# Fitting a nanobody to an ATP synthase delta/epsilon domain

The nanobody in this study covered a patch of strands and loops on the N-terminal domain of a bacterial ATP synthase F1 delta/epsilon subunit. Much of that surface was hydrophobic, made of isoleucine, valine, leucine and methionine, with glutamates and an arginine alongside.

Target sequence: MKKFKFELVGIEKNYLEEEIEALICETDLGEISILANHHPLITVVKKGEIKIKKNGEIQKILLPFDSILEVKENKARILTMFPI

Starting nanobody: QVQLQESGGGLVQAGGSLRLSCAVSGITGNVDYMYWYRQAPGKQRELVAIIAVDGVALYADSAKGRFTISRDNTKNTVYLQMDNLKPEDTAVYYCNALHDYKSYWGQGTQVTVSS

Backbone model:
Amino acid sequence: MKKFKFELVGIEKNYLEEEIEALICETDLGEISILANHHPLITVVKKGEIKIKKNGEIQKILLPFDSILEVKENKARILTMFPI
Amino acid sequence: QVQLQESGGGLVQAGGSLRLSCAVSGITGNVDYMYWYRQAPGKQRELVAIIAVDGVALYADSAKGRFTISRDNTKNTVYLQMDNLKPEDTAVYYCNALHDYKSYWGQGTQVTVSS
């Protein structure tokens, strides 16, 4: 399965950085799935559970805040509203 | 080198409006993400709004419906339009630029909302 870089970041630090196969998250327009080489995209992701597929296994991650997803150049970054 | 200059703060009566500005210098190209934070006396600094390079914006619950974040990429400047201001909006408002994984803070501008 093709992979891409996934990052979960805040204003002053990275919380997670991994190579993954899929990112599943919820937007105002419904659930979206990001796979390798996805078209560029910036959108809001709702707080709550997101899923990443890593080495064939689903891992669940809780976003405590609504966040911004940016996809470009075979990378997906979720920028979250963590407190300082 | 990189500098952030906030302006537009001041004293305003409840129900009034203010527009904050933050100009970023020392960065080549468009800043990746621009933020507004605020800190009231005796409280933790809290996020107000974020805006991405393409204009996608995210608001804290306290700001939704009353505040609008916007940016002018030709000037690397972010704005916060604050409407229907309340005394609890009184705080120092800070802008932040996140660019190339580095975070830069302004010195803040005081907003005081009188009853």
């Amino acid at each position: 399965m093709k992979k891409f870089k996934f990052e979960l970041v805040g204003i002053e630090k990275n919380y997670l950085e991994e190579e993954i196969e899929a990112l599943i998250c919820e937007t105002d327009l419904g659930e979206i799935s990001i796979l390798a080489n996805h078209h560029p995209l910036i959108t809001v992701v709702k707080k709550g559970e997101i899923k990443i597929k890593k080495n064939g296994e689903i891992q669940k991650i809780l976003l405590p805040f609504d966040s911004i997803l940016e996809v470009k150049e075979n990378k997906a970054r979720i920028l979250t509203m963590f407190p300082i | 080198q990189v500098q952030l200059q906030e302006s537009g703060g001041g004293l305003v009566q409840a129900g009034g409006s203010l527009r904050l500005s933050c100009a970023v210098s020392g960065i080549t190209g468009n800043v990746d993400y621009m933020y507004w934070y605020r800190q009231a006396p005796g409280k933790q600094r809290e996020l107000v709004a974020i805006i991405a390079v393409d204009g996608v914006a995210l608001y804290a619950d306290s700001a939704k419906g009353r505040f609008t974040i916007s940016r002018d990429n030709t000037k690397n400047t972010v704005y916060l339009q604050m409407d229907n201001l309340k005394p609890e909006d009184t705080a120092v408002y800070y802008c932040n630029a996140l660019h190339d994984y580095k975070s830069y803070w302004g010195q803040g501008t005081q907003v005081t909302v009188s009853s």

Residues are numbered sequentially along each chain, without an antibody numbering scheme. Nothing was measured in a lab: all structures and binding effects are computational predictions.

A script chose the swaps, always in the nanobody. Each variant was built on and compared with the working design, meaning whichever design led at the time.

## 1. Y33→F + Y101→W

Y33 in CDR1 hydrogen-bonded to the target's E70 and lay against its L79, while Y101 in CDR3 hydrogen-bonded to target E7 and R77. Predicted binding was about the same, so neither swap was kept.

F33 still touched E70 and L79, and W101 met target E7, V9 and R77, but the hydrogen bonds were gone. The binder's D32 formed a salt bridge with target K72 while sitting near the like-charged E70. Gains and losses may have cancelled.

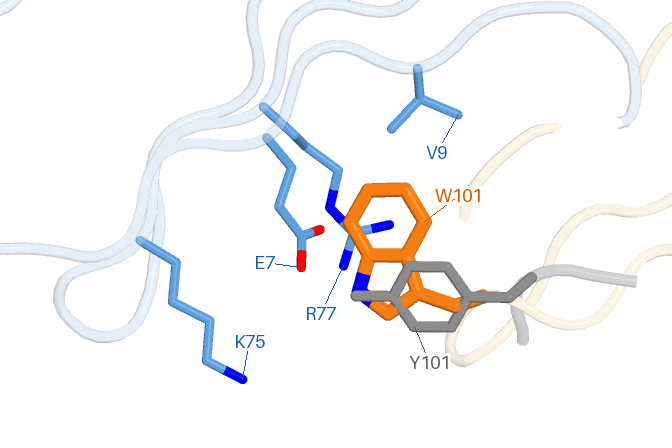
Y101→W near target E7, V9, K75 and R77, with the old side chain gray, the new one orange and target residues blue. The close-ups each come from a single predicted structure, whose polar contacts are dashed; the text counts only contacts that most of the models share.

## 2. Y33→K

This swap replaced the tyrosine spanning target E70 and L79 with a flexible, positive side chain. Predicted binding was far weaker, and no reliable complex emerged. Lysine could in principle pair with E70, but it probably covered L79 poorly and may have been repelled by the target's R77.

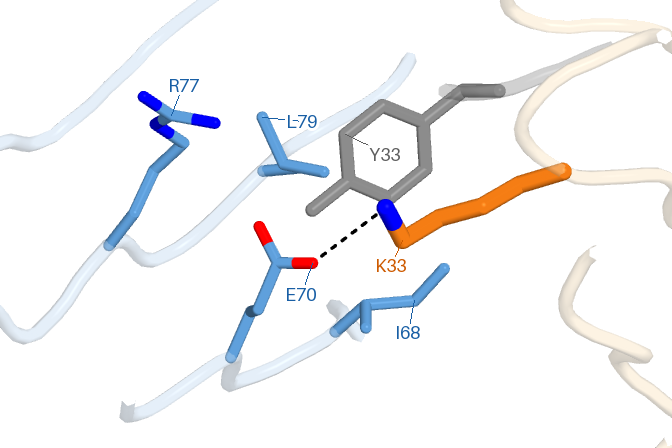
Y33→K beside target I68, E70, R77 and L79.

## 3. Y33→E + I50→Q

Y33 bonded to target E70, and I50 in CDR2 rested on target I68 and M81. The pair was expected to reduce affinity sharply, leaving the pose uncertain. An acid facing E70 and an amide on a hydrophobic patch were both plausible causes.

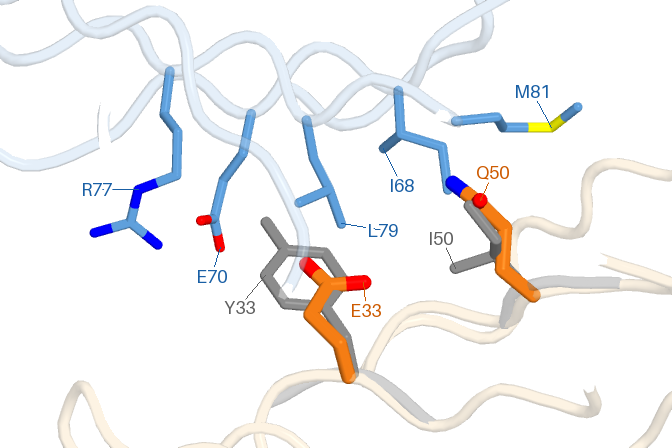
I50→Q and Y33→E laid onto the earlier pose, near target I68, E70, R77, L79 and M81.

## 4. Y33→L + L58→M + S103→A

Besides Y33, this variant changed CDR2's L58, which lay across target V44, D66, S67, I68 and M81, and CDR3's S103, next to target I11. Predicted binding became much weaker, with no dependable placement. Losing the ring at 33 may have mattered, but the swaps could not be separated.

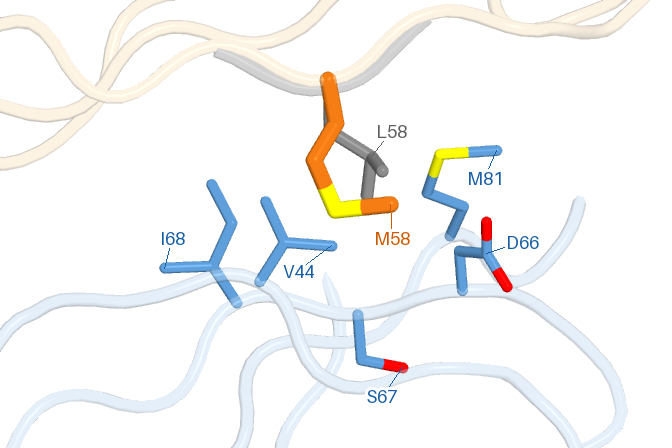
L58→M laid onto the earlier pose, among target V44, D66, S67, I68 and M81.

## 5. Y101→L

Y101 leaned on target R77 and hydrogen-bonded to both it and target E7. Leucine here was expected to enhance affinity, and this variant became the working design.

L101 kept touching R77 without either bond, and the binder's Y33 now reached R77 too. Exposed hydrogen bonds often add little because water competes for them, and the smaller side chain may have let R77 settle against Y33.

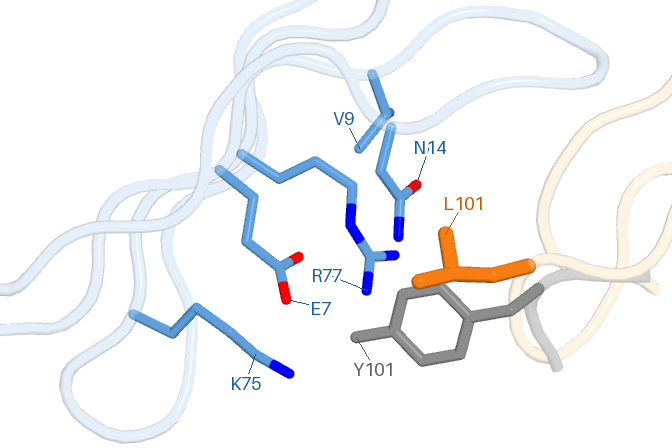
Y101→L near target E7, V9, N14, K75 and R77.

## 6. Y33→N + L101→I + S103→P

Y33 and L101 both touched target R77, with Y33 also holding E70 and L79; S103 only grazed target I11 and E12. Predicted affinity fell steeply, and the binding geometry was unresolved. Asparagine may have been too short to stand in for tyrosine, or proline may have distorted CDR3.

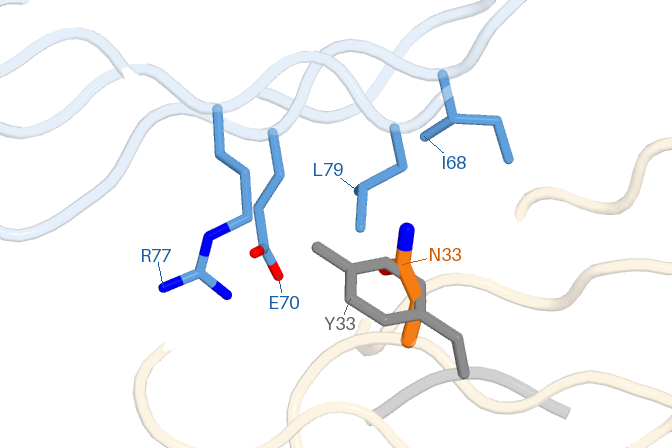
Y33→N beside target I68, E70, R77 and L79.

## 7. I50→M + L58→F + S103→P

I50 and L58 shared the target's I68 and M81, while S103 sat at the edge of its I11 and E12. These swaps were expected to reduce affinity greatly, and gave no trustworthy pose. The CDR2 replacements stayed hydrophobic, so their shape or the proline's backbone constraint were likelier explanations than polarity.

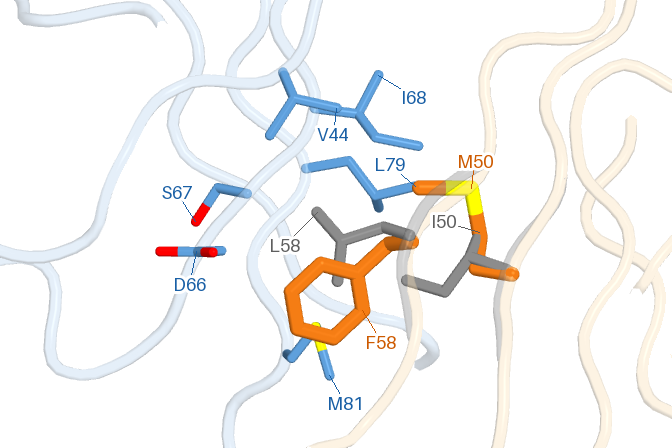
L58→F and I50→M laid onto the earlier pose, near target V44, D66, S67, I68, L79 and M81.

## 8. I50→V + Y59→P + L101→I

I50 contacted target I68 and M81, CDR2's Y59 brushed M81, and L101 met target R77. Much weaker binding was predicted, without a credible complex. Two swaps were chemically mild, but proline removes a backbone hydrogen-bond donor and could have disturbed the strand beside L58.

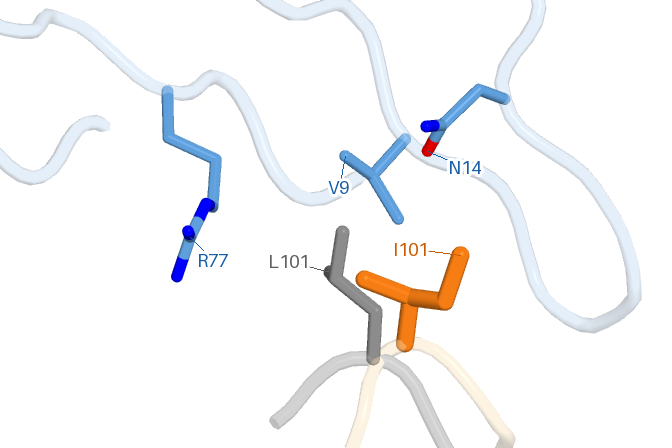
L101→I near target V9, N14 and R77.

## 9. V56→I + L98→V

V56 in CDR2 sat against target I42 and T43, and L98 in CDR3 against target I11. Predicted binding was far weaker, and the nanobody could not be placed reliably. Adding one carbon and removing another are small changes, and the contacts did not explain so large a loss.

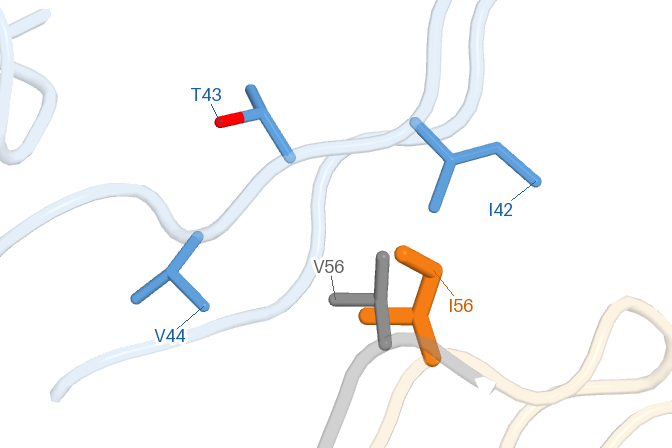
V56→I beside target I42, T43 and V44.

## 10. I50→D + L58→I + L98→F

I50 and L58 covered the patch around target I68 and M81, and L98 touched target I11. A large drop in affinity was predicted, with no settled pose. Burying aspartate against nonpolar residues is costly, which made I50→D a suspect, though it was not tested alone.

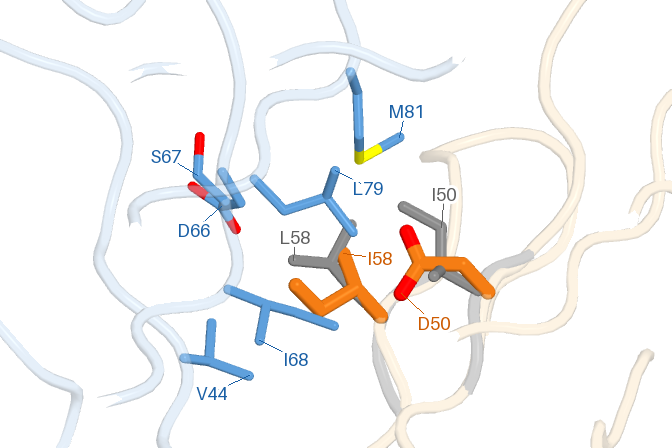
L58→I and I50→D laid onto the earlier pose, near target V44, D66, S67, I68, L79 and M81.

## 11. N30→S

N30 in CDR1 made no lasting contact with the target. Predicted binding was essentially unchanged, and the working design stayed as it was. Serine made no lasting contact either, as suited a position outside the interface.

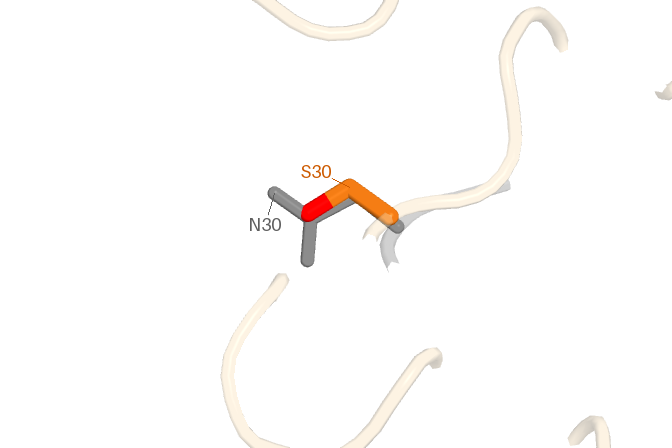
N30→S, with no target residue close enough to draw.

## 12. Y35→W

Y35 in CDR1 rested against target I11. Tryptophan was expected to reduce affinity.

W35 still reached I11, but other contacts disappeared: binder Y37 left I11, I50 left target I68, and L101 left target R77. The larger ring probably propped the surfaces apart.

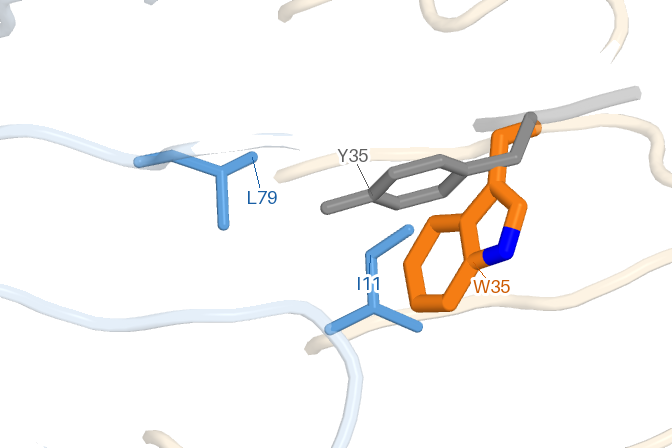
Y35→W beside target I11 and L79.

## 13. V56→I + L58→V

V56 touched target I42 and T43, and L58 spanned target V44, D66, S67, I68 and M81. Predicted binding came out weaker.

I56 lost T43, V58 lost M81, and binder Y33 and L101 both parted from target R77. New salt bridges, from binder D61 to target K47 and binder K64 to target D66, did not compensate. The nanobody may have tilted away from R77.

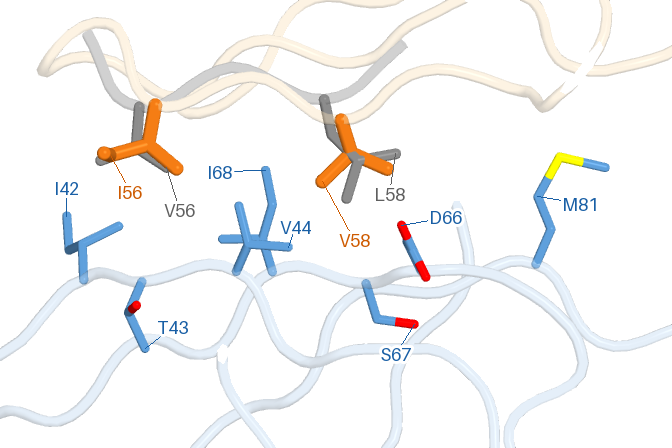
L58→V and V56→I near target I42, T43, V44, D66, S67, I68 and M81.

## 14. L58→N

L58 lay among the target's V44, I68 and M81, also touching D66 and S67. Asparagine was expected to reduce affinity severely, and no convincing complex formed in the prediction. Since the two side chains are similar in size, putting a polar amide on this greasy patch was the likely cost.

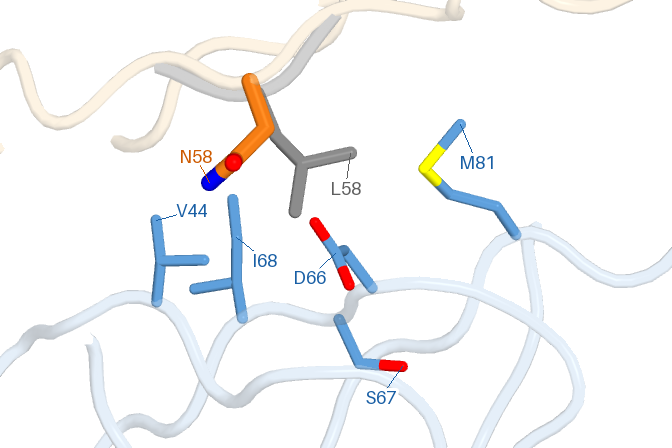
L58→N laid onto the earlier pose, among target V44, D66, S67, I68 and M81.

## 15. Y33→E + Y59→F

Y33 engaged target E70, R77 and L79, whereas Y59 only skimmed target M81. Predicted binding was far weaker, with the pose left in doubt. Y59→F removed just a hydroxyl, so replacing the ring at 33 with an acid near E70 seemed the likelier cause.

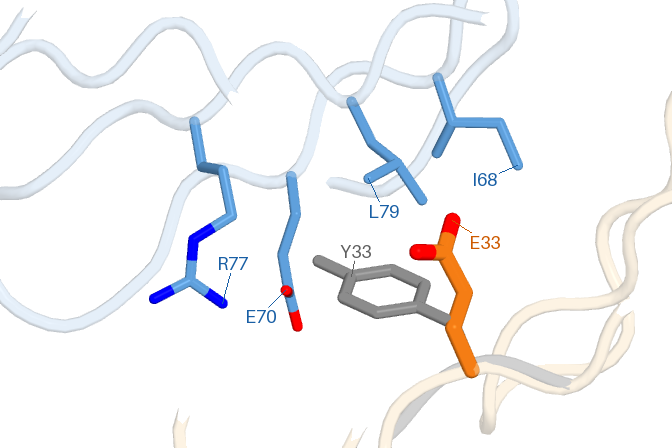
Y33→E laid onto the earlier pose, near target I68, E70, R77 and L79.

## 16. Y33→D + L101→I

Both old residues touched target R77, and Y33 also bonded to target E70. Expected affinity dropped sharply, and no pose was reliable. Aspartate offered little nonpolar surface and may have repelled E70. However, L101→I had also appeared in variants 6 and 8 and could have contributed.

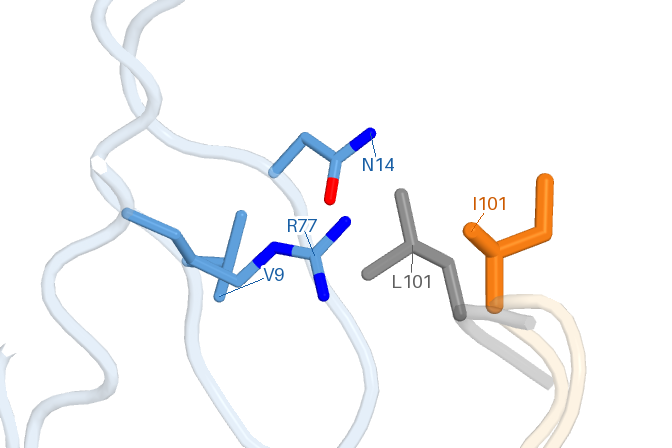
L101→I laid onto the earlier pose, near target V9, N14 and R77.

## 17. D54→N + L58→V + L98→R

D54 in CDR2 touched target I42, L58 covered the patch around target I68, and L98 lay against target I11. Predicted binding was stronger, and all three swaps entered the working design.

R98 kept the I11 contact and added hydrogen bonds to target N14 and the backbone of G10 and I11. N54 stayed on I42, V58 gave up target M81, and binder A52 gained a contact with I68. Arginine's nonpolar stem and hydrogen-bonding tip plausibly suited the I11 loop, though its contribution was not isolated. L58→V had also been in variant 13, so that loss may have owed more to V56→I.

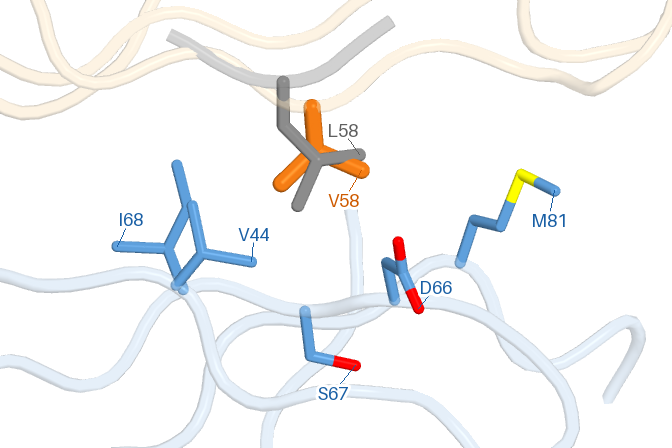
L58→V among target V44, D66, S67, I68 and M81.

## 18. Y33→I + N54→H

Y33 held target E70, R77 and L79, and N54 touched target I42. The combination was expected to reduce affinity greatly.

H54 retained I42, but I33 reached only L79. Binder Y35 also lost its contact with L79, L101 lost R77, and R98 lost its bond to the target's I11 backbone. This pattern suggested that the ring at 33 helped seat its neighbors.

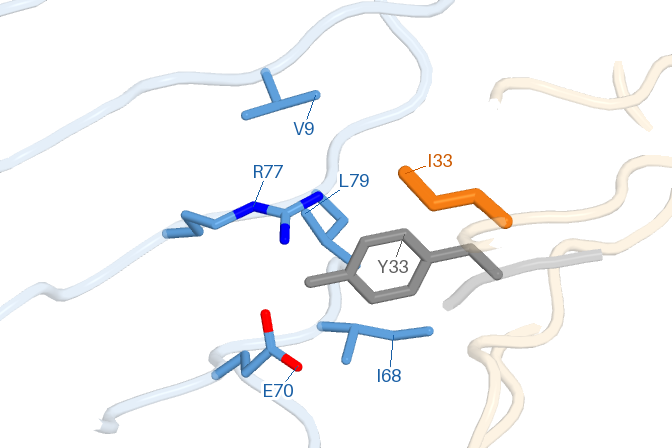
Y33→I near target V9, I68, E70, R77 and L79.

## 19. Y35→G + A57→S

Y35 lay against target I11 and L79, while A57 in CDR2 made only glancing contact with target V44. Predicted binding was stronger, and both swaps were carried forward.

G35 made no persistent target contact, S57 still just brushed V44, and the framework's R45 gained a contact with target I84. Considering the result with tryptophan, less bulk at 35 may have allowed a closer fit, although A57→S could have shared the credit.

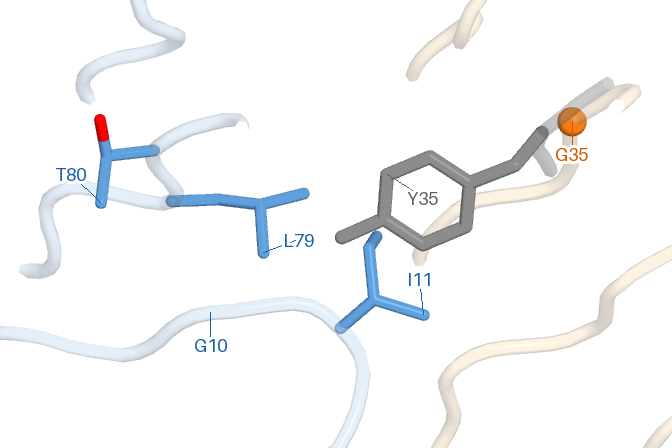
Y35→G near target G10, I11, L79 and T80.

## The resulting design

Variant 19 was the best overall, with a confidently modelled interface and far stronger predicted binding than the start. It carried Y35→G + D54→N + A57→S + L58→V + L98→R + Y101→L.

Final nanobody: QVQLQESGGGLVQAGGSLRLSCAVSGITGNVDYMGWYRQAPGKQRELVAIIAVNGVSVYADSAKGRFTISRDNTKNTVYLQMDNLKPEDTAVYYCNARHDLKSYWGQGTQVTVSS

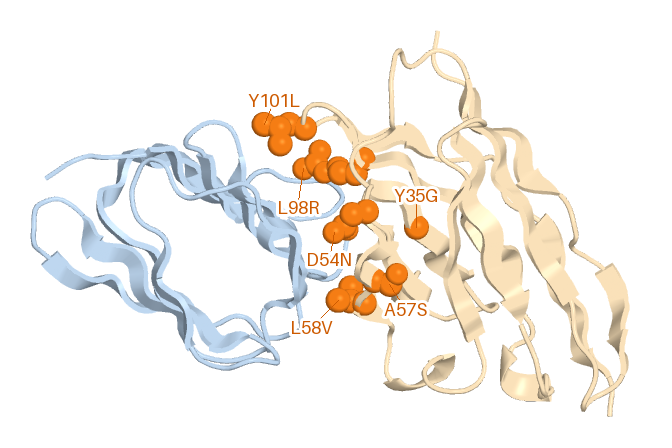
The final complex, with the target pale blue, the nanobody pale orange and side chains that differ from the start as orange spheres.

## What this target wants from a binder

The predictions favored an aromatic ring at binder position 33, facing target E70, R77 and L79. Phenylalanine was tolerated in one paired swap, but every variant with a nonaromatic residue there had far weaker predicted binding. Nearby, leucine at 101 was preferred to tyrosine against R77.

In CDR2, they favored compact hydrophobic side chains: I50, A52, V56 and V58 covered the target's I42, V44, I68 and M81, with framework L47 also on M81. Around the target's I11 loop, the favored design used R98 to bond to the backbone and N14, supported by binder N96, S103, Y37 and W105, with glycine leaving room at 35.

The clearest things to avoid, on these predictions, were lysine at 33, tryptophan at 35 and asparagine at 58. Polar residues at 50, isoleucine at 56 or 101, and proline at 59 or 103 also looked unfavorable, though they were only tried alongside other swaps.